# An antibody Fv against a phage head-tail adaptor

A tryptophan marks this site, sitting on a strand that leads from an arginine into a histidine-aspartate loop, with a largely hydrophobic helix nearby. The target is a phage head-tail adaptor from Mahella australiensis, and the binder is an antibody Fv. Every structure and binding effect described here is computed, not measured.

Target sequence: MYWVVKAMDAIDAMIAATNNLIAENPSKISIHRTEYIEDENGGRKKVEITLPPFSGRLVPSAAKPQMVRDEAGGLVRASWTLIAPPEADIRVGSDVEDTFIVNGQTFKVVGVIYRKWHDQAYAIHAEAEVML

Starting design: VH: DVQLQESGPSLVKPSQTLSLTCSVTGDSSSNYDWSWIRKFPGNRLEYMGYVYFYGVTAYNPSLKSRISITRDTSKNQYYLDLNSVTTEDTATYYCANEGLDYWGQGTLVTVSA VL: DIVLTQSPATLSVTPGNSVSLSCRASQSVKNILHWYQQKSHESPRLLIKFASKLESGIPSRFSGSGSGTDFTLSINSVETEDFGMYFCQQHYQLISTFGGGTKLEIK

Predicted structure:
């Protein structure tokens, strides 16, 4: 149990708990975003940007213990959860691809869940898959 | 849709530990954190505590160190343990999500010798 | 602890008339004050969240107002199905508290 802050607003206490959980094992996350937008002729073009970094925590996905081989032949866990502060800009969709790199391994965001307290977000759980 | 069902004993003796289970079903259940609430005879409601993801908890100080709330994500179950009970712990116990918009049906627990 | 004081403890009303129920907090809870209905042998049902936001599926005859320390639940043209207990709840603090309730009964 991390703490209960007696005088603090509950949402601020929950955001602080998220940040403390991240701080126990943090990674610097820079989202690389690929977007597909309609051009002037009705076609599709690719736009890439890298977003400002934030501190997150990458943990194994509890539901998917799959292992895959990397380029060096080593076994790595395929599915991960990125725990992020609520203000992080992380997206998933048919017209967007968000990726990030941790310890030399590239991950693709495949799902985004906002953890909320009474309609206010206090954390993001982004499901990510390793890219080989 | 989320559905909650409390289960456990209806009668507990003083000084023992009251142990209850909340079983959660529904497609959105992974999106919520969970709370335990009790209603005493006389219609007084007491918020007992809350478990948020990764097992971080917050407890009502009135329960001191007697309370423990835990979760088993693989079974989608949440547990209340209240130790050293007295007759004053006789109440209907509810589980609910963090926003208290989904409630179980409640289970009456009587503490008597 | 933030104490919520509900008044009156019991309110008798003839169906068709309108009523207001009061909830007063011992310190500001901003707008983080919610209203619940509990009928006999049922679990509490959320009516109003954030002082004034009507929950989906709740009849429009229910409304809420107030902020800070003084809050009101209003029921226009009470129906027979509305009789029961009403509780206010603050969740401004992580450990929530409830008011003592108002019993709405037939006059």
């Amino acid at each position: 149990m991390y703490w209960v802050v007696k005088a603090m607003d509950a949402i601020d206490a929950m955001i602080a708990a998220t940040n403390n959980l991240i701080a126990e094992n943090p990674s610097k996350i820079s989202i690389h975003r690929t977007e597909y937008i309609e051009d002037e002729n009705g076609g599709r073009k690719k736009v890439e940007i890298t977003l400002p970094p934030f501190s997150g925590r990458l943990v194994p996905s509890a539901a998917k213990p799959q292992m895959v081989r990397d380029e060096a032949g080593g076994l790595v866990r395929a599915s991960w959860t990125l725990i992020a502060p609520p203000e992080a800009d992380i997206r998933v969709g048919s017209d967007v691809e968000d990726t990030f790199i941790v310890n030399g391994q590239t991950f693709k965001v495949v799902g985004v869940i906002y953890r909320k307290w009474h309609d206010q977000a206090y954390a993001i759980h982004a499901e990510a898959e390793v890219m080989l | 849709d989320v559905q909650l069902q409390e289960s456990g004993p209806s009668l507990v003796k003083p000084s023992q530990t009251l142990s209850l289970t909340c079983s959660v079903t529904g497609d959105s259940s992974s999106n919520y954190d969970w709370s335990w609430i009790r209603k005493f005879p006389g219609n007084r409601l007491e918020y007992m505590g809350y478990v948020y993801f990764y097992g971080v908890t917050a407890y009502n100080p009135s329960l001191k160190s007697r309370i423990s709330i835990t979760r088993d994500t693989s079974k989608n179950q949440y547990y209340l343990d209240l130790n050293s009970v007295t007759t004053e712990d006789t109440a209907t116990y509810y589980c609910a999500n963090e926003g208290l918009d989904y409630w179980g049906q409640g289970t009456l627990v009587t503490v008597s010798a | 602890d933030i104490v919520l004081t509900q008044s009156p403890a019991t309110l008798s009303v003839t169906p068709g008339n309108s009523v207001s129920l009061s909830c007063r907090a011992s310190q500001s809870v901003k707008n983080i004050l919610h209203w619940y209905q509990q009928k006999s042998h049922e679990s509490p049902r959320l009516l109003i969240k954030f002082a004034s936001k009507l929950e989906s599926g709740i009849p429009s005859r229910f409304s809420g107002s107030g902020s800070g320390t003084d809050f009101t639940l209003s029921i226009n043209s009470v129906e027979t199905e509305d009789f029961g207990m009403y509780f206010c709840q603050q969740h401004y603090q992580l450990i929530s508290t409830f008011g003592g309730g108002t019993k709405l009964e037939i006059k």

Numbering is sequential along each chain. Binder residues are labelled heavy-chain or light-chain, and all others belong to the target. Each step is compared with the parent sequence, the best design up to that point.

At the start, the light chain gathers around Trp117, His118 and Asp119 and reaches Asp9 and Ala10. Heavy-chain CDR-H1 meets Arg115, while CDR-H2 lies against the helix carrying Met14, Thr18 and Leu21.

## The His118 loop and the Asp9 edge

Step 1 pairs heavy-chain Val56Tyr with light-chain Phe50His. According to the prediction, the binder is no better or worse at holding the target. In CDR-H2, the tyrosine trades valine's contact with Tyr2 for packing on Ala17 and Leu21 and a hydrogen bond to Glu24. In CDR-L2, the histidine keeps phenylalanine's contact with His118 and bonds to its backbone, but leaves Asp119. New hydrogen bonds may only repay the cost of shedding water. The parent sequence stays.

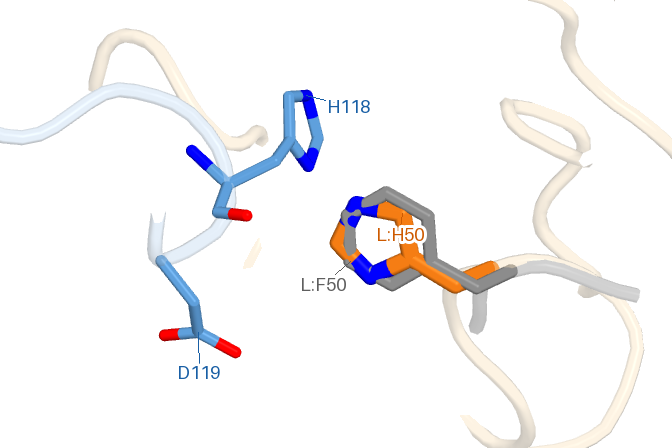
Light-chain Phe50His beside His118 and Asp119, with the old side chain gray, the new one orange and target residues blue. Throughout, dashed lines are the polar contacts of just the one model drawn; the text counts only contacts that most of the models share.

Step 2 combines heavy-chain Thr57Pro with light-chain Lys30Gly and Lys30's CDR-L3 neighbour in the interface, changed by His91Asn. With these installed, the binder is expected to be inferior, and its position on the target becomes uncertain. Heavy-chain Thr57 has no lasting contact to lose, though proline could strain its loop. Light-chain Lys30 forms a salt bridge with Asp9, which glycine cannot do. Light-chain His91 packs on Trp117 and hydrogen-bonds to His118, and asparagine may be too small to match it. None is kept.

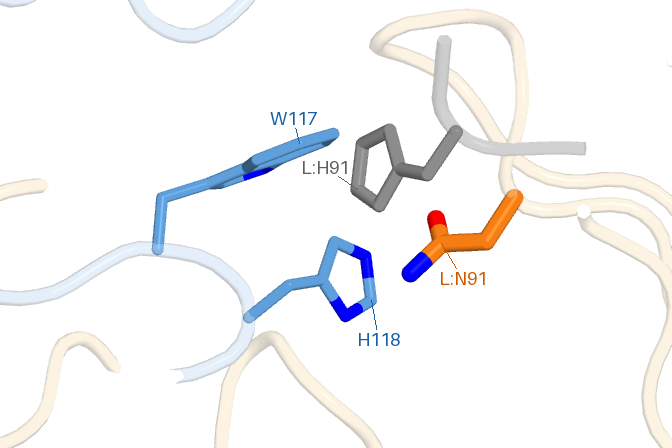
Light-chain His91Asn with target Trp117 and His118.

Step 3 makes heavy-chain Ser30Phe and light-chain Tyr92Ile, and predicted binding gets better. Both positions hydrogen-bond through their backbones, the first to Arg115 and the second to Ala10, and both bonds survive. The isoleucine also packs on Asp9, as the tyrosine does. These nearly unchanged contacts do not explain the gain. Both replacements enter the parent sequence.

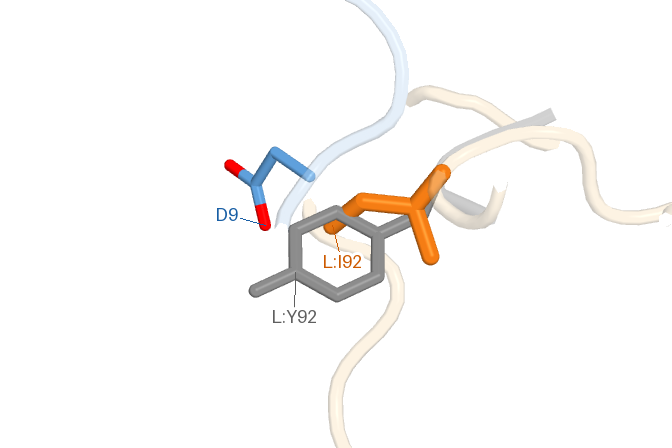
Light-chain Tyr92Ile next to target Asp9.

## The helix face and Trp117

Step 4 introduces heavy-chain Tyr54Glu, Gly55Arg and Gly99Ser. Computed affinity after these replacements is improved. Glutamate gives up the tyrosine's packing on Leu21, Val59 and Ile83 and finds no stable partner. Arginine, where glycine made no contact, forms a salt bridge with Glu24, though it also approaches the like-charged Arg57. In CDR-H3, serine turns a glancing contact with His118 into packing and a hydrogen bond to that residue's backbone. The polar gains plausibly outweigh the lost ring, and all three carry forward.

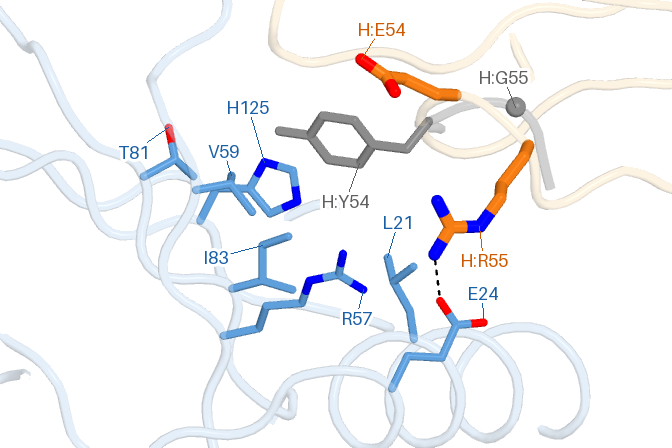
Heavy-chain Tyr54Glu and Gly55Arg among target Leu21, Glu24, Arg57, Val59, Thr81, Ile83 and His125.

Step 5 tests heavy-chain Glu98Gly with light-chain His91Phe. The modelled effect on target engagement is a large reduction, with no reliable placement of the binder. Both original residues pack on Trp117. Glycine removes one of these side chains, while phenylalanine keeps a ring but cannot supply histidine's hydrogen bond to His118. Disturbing the tryptophan's surroundings from both chains may be the cause. The parent sequence is retained.

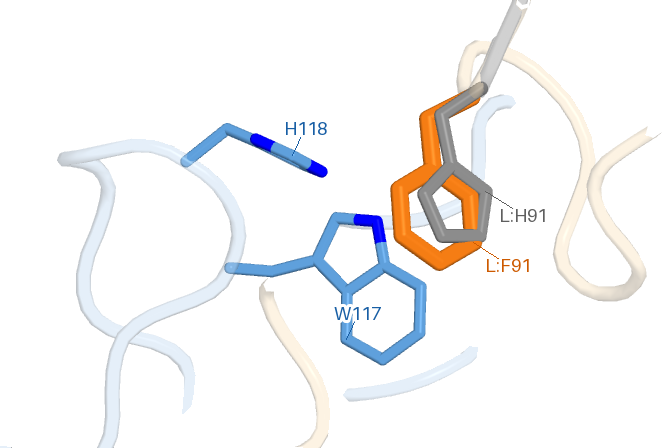
Light-chain His91Phe with target Trp117 and His118.

Step 6 brings heavy-chain Asn31Asp and Phe53His together with light-chain His91Gln. The prediction leaves the binder's hold about the same. In CDR-H1, aspartate keeps the packing on Ile113 but loses a backbone hydrogen bond to Arg115. The CDR-H2 histidine leaves Ile83, stays on Leu21 and His125, adds packing on Thr18 and Tyr122, and hydrogen-bonds to Thr18 and His125. Glutamine preserves the contacts with Trp117 and His118. Gains and losses may cancel, and the set is not adopted.

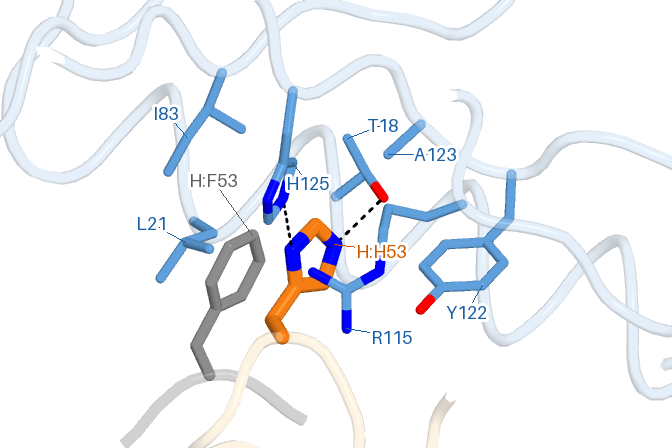
Heavy-chain Phe53His amid target Thr18, Leu21, Ile83, Arg115, Tyr122, Ala123 and His125.

Step 7 again uses heavy-chain Phe53His and light-chain His91Gln, now with heavy-chain Tyr52Leu. The result is predicted to be a superior binder. Leucine packs on Met14, giving up the tyrosine's contacts with Ala17 and Tyr122 and its hydrogen bond to Thr18. Heavy-chain His53 again bonds to Thr18 and His125, and the glutamine now directs its hydrogen bond to Trp117 instead of His118. A smaller neighbour may let the histidine settle better, but this design also differs from step 6 in keeping heavy-chain Asn31, so leucine cannot take sole credit. All three replacements are kept.

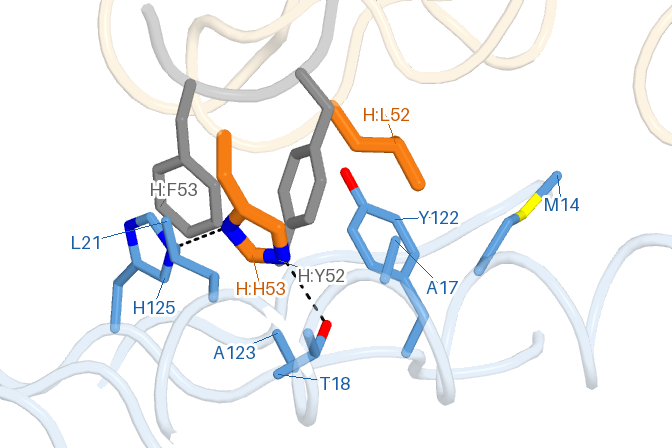
Heavy-chain Phe53His and Tyr52Leu with target Met14, Ala17, Thr18, Leu21, Tyr122, Ala123 and His125.

Step 8 applies heavy-chain Arg55Gly with light-chain Lys30Gly and Gln91Asn. Here, modelled binding gets much worse, and no dependable pose emerges. The glycines remove the arginine that now packs on Leu21 and the lysine that pairs with Asp9. Asparagine is one methylene shorter than glutamine and may fall short of Trp117. The two light-chain residues also appear together in step 2, so their effects remain entangled. The variant is dropped.

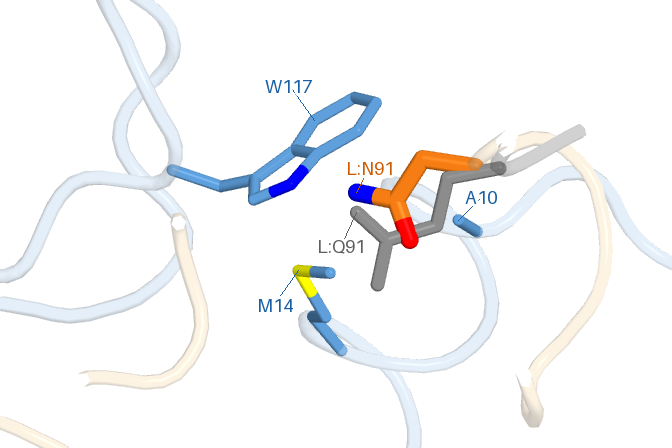
Light-chain Gln91Asn, laid onto the earlier design's pose, with target Ala10, Met14 and Trp117.

## The His125 pocket and CDR-L3

Step 9 restores two starting residues through heavy-chain Phe30Ser and His53Phe. Expected affinity is greatly reduced. Serine keeps the backbone bond to Arg115 but loses the packing that the phenylalanine has by now made on Ala62 and Ala63. At heavy-chain position 53, phenylalanine fills much the same pocket as histidine but cannot hydrogen-bond to Thr18 or His125. Heavy-chain Leu52 and light-chain Leu94 also slip off Met14, suggesting a wider shift. The parent sequence stands.

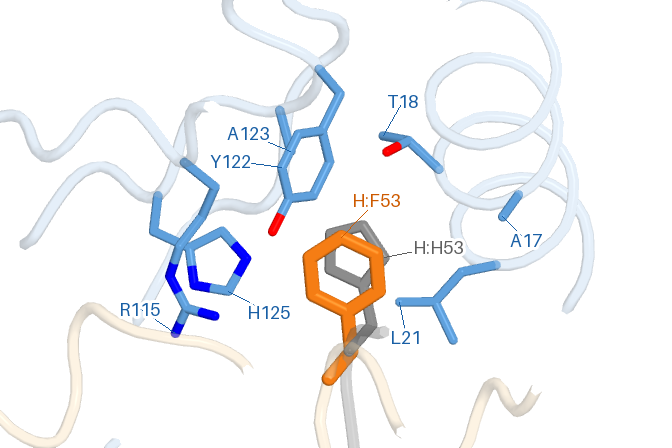
Heavy-chain His53Phe among target Ala17, Thr18, Leu21, Arg115, Tyr122, Ala123 and His125.

Step 10 repeats heavy-chain Phe30Ser and His53Phe and adds light-chain Ile92Tyr. Predicted engagement falls far below that of the parent sequence, and this time the binder cannot be placed with confidence. The alanine packing and the histidine's hydrogen bonds are presumably forfeited again. Tyrosine can make isoleucine's backbone bond to Ala10, as the starting design shows, but it offers no rescue. Nothing carries forward.

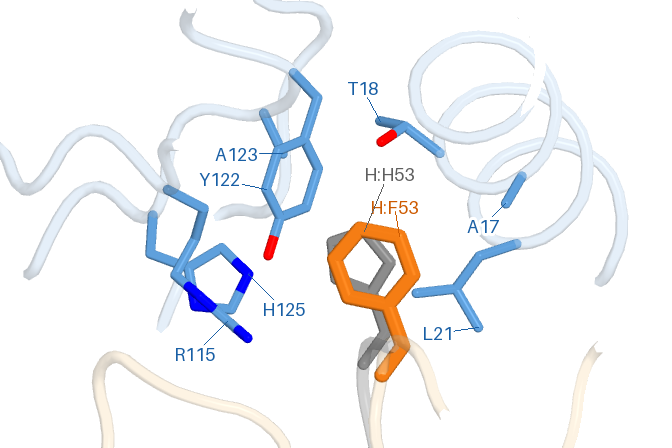
Heavy-chain His53Phe in the step 10 variant, with target Ala17, Thr18, Leu21, Arg115, Tyr122, Ala123 and His125.

Step 11 makes heavy-chain Leu52Ile with light-chain Ile92Phe and Leu94Ile. According to the prediction, the binder holds the target less well. Both leucines pack on Met14, whereas the heavy-chain isoleucine moves to Tyr122 and the light-chain one to Ala13. The phenylalanine keeps the Ala10 backbone bond and adds packing on Asp9. Branching closer to the backbone may leave Met14 poorly covered, so even an isomer can be a poor substitute. These replacements are discarded.

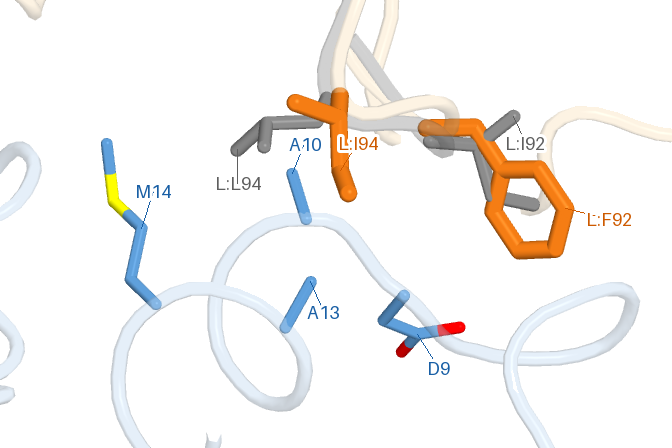
Light-chain Ile92Phe and Leu94Ile near target Asp9, Ala10, Ala13 and Met14.

Step 12 pairs light-chain Lys30Glu and Ile92Pro. With both installed, the binder is expected to be far inferior, and its pose is unresolved. Glutamate puts a negative charge where lysine pairs with Asp9. Proline lacks an amide hydrogen and restricts the backbone, which could upset the bond to Ala10. Either might release this edge of the site, and neither is kept.

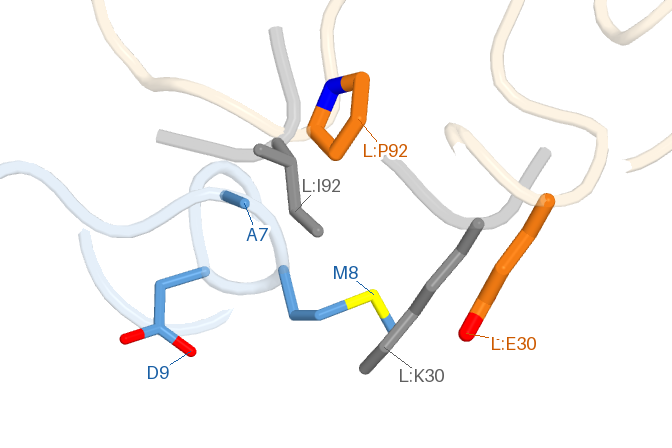
Light-chain Ile92Pro and Lys30Glu beside target Ala7, Met8 and Asp9.

## Tyr122 and Arg115

Step 13 combines heavy-chain Asn31Asp and Glu98Leu, and computed binding gets better. As in step 6, aspartate stays on Ile113 and loses the backbone bond to Arg115. Leucine packs against Tyr122, to which the glutamate hydrogen-bonds in the parent sequence. A nonpolar side chain may be cheaper to bury among the aromatic rings here, although the two replacements are not separated. Both are adopted.

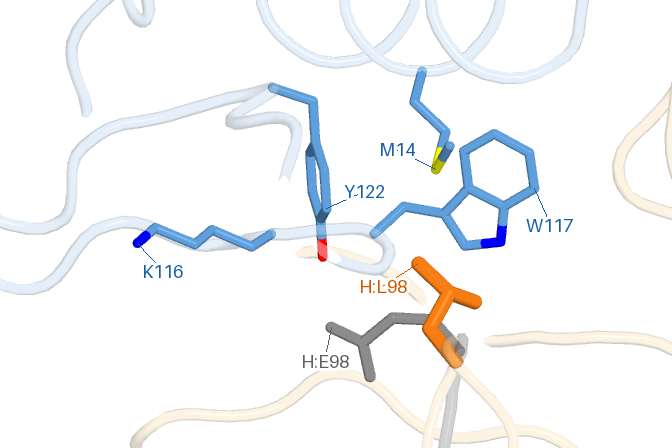
Heavy-chain Glu98Leu with target Met14, Lys116, Trp117 and Tyr122.

Step 14 tests heavy-chain Asp33Tyr with light-chain Gln91Glu. Predicted affinity is sharply reduced, and no trustworthy complex results. The aspartate forms a salt bridge with Arg115 and a hydrogen bond to Tyr122, and tyrosine replaces its charge with bulk. Glutamate matches glutamine's shape but would set a charge against Trp117. Both are plausible liabilities, and the parent sequence stays.

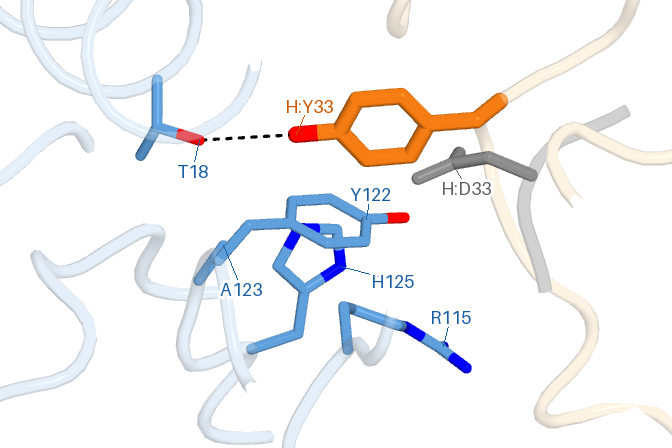
Heavy-chain Asp33Tyr with target Thr18, Arg115, Tyr122, Ala123 and His125.

## The whole site

The best design comes from step 13 and is predicted to bind far better than the start, with a confidently modelled interface. It carries heavy-chain Ser30Phe, Asn31Asp, Tyr52Leu, Phe53His, Tyr54Glu, Gly55Arg, Glu98Leu and Gly99Ser, plus light-chain His91Gln and Tyr92Ile.

Final design: VH: DVQLQESGPSLVKPSQTLSLTCSVTGDSSFDYDWSWIRKFPGNRLEYMGYVLHERVTAYNPSLKSRISITRDTSKNQYYLDLNSVTTEDTATYYCANLSLDYWGQGTLVTVSA VL: DIVLTQSPATLSVTPGNSVSLSCRASQSVKNILHWYQQKSHESPRLLIKFASKLESGIPSRFSGSGSGTDFTLSINSVETEDFGMYFCQQQIQLISTFGGGTKLEIK

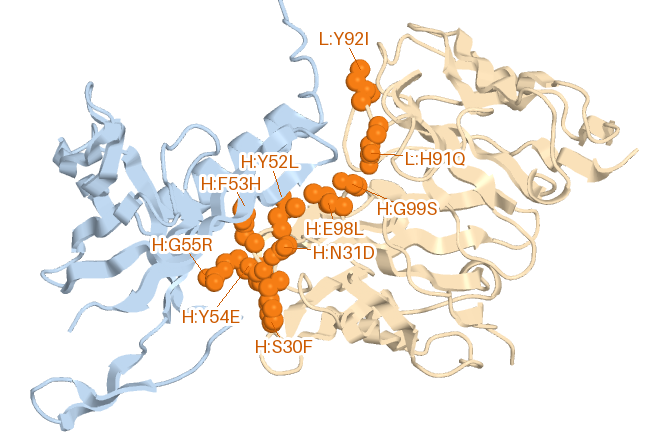
The final complex, with the target pale blue, the binder pale orange and side chains that differ from the start as orange spheres.

The predictions favor complementary charges: heavy-chain Asp33 and Glu54 at Arg115, which both pair with it in the final model, light-chain Lys30 at Asp9 and light-chain Lys49 at Asp119. They favor a polar ring at heavy-chain position 53, bridging Thr18 and His125, and a neutral hydrogen-bonding side chain of sufficient reach at light-chain position 91, against Trp117. Heavy-chain Ser99 and light-chain His34 supply hydrogen bonds at His118.

Nonpolar packing completes the interface, with heavy-chain Phe30 on Ala63, heavy-chain Leu52 and Leu98 on Tyr122, and light-chain Leu94 on Met14. The predictions argue against removing or reversing the salt-bridging charges, putting proline at light-chain position 92, swapping the leucines near Met14 for isoleucine, and shortening, charging or stripping the polarity from light-chain position 91. Since every step changes several residues, these preferences are best supported in combination.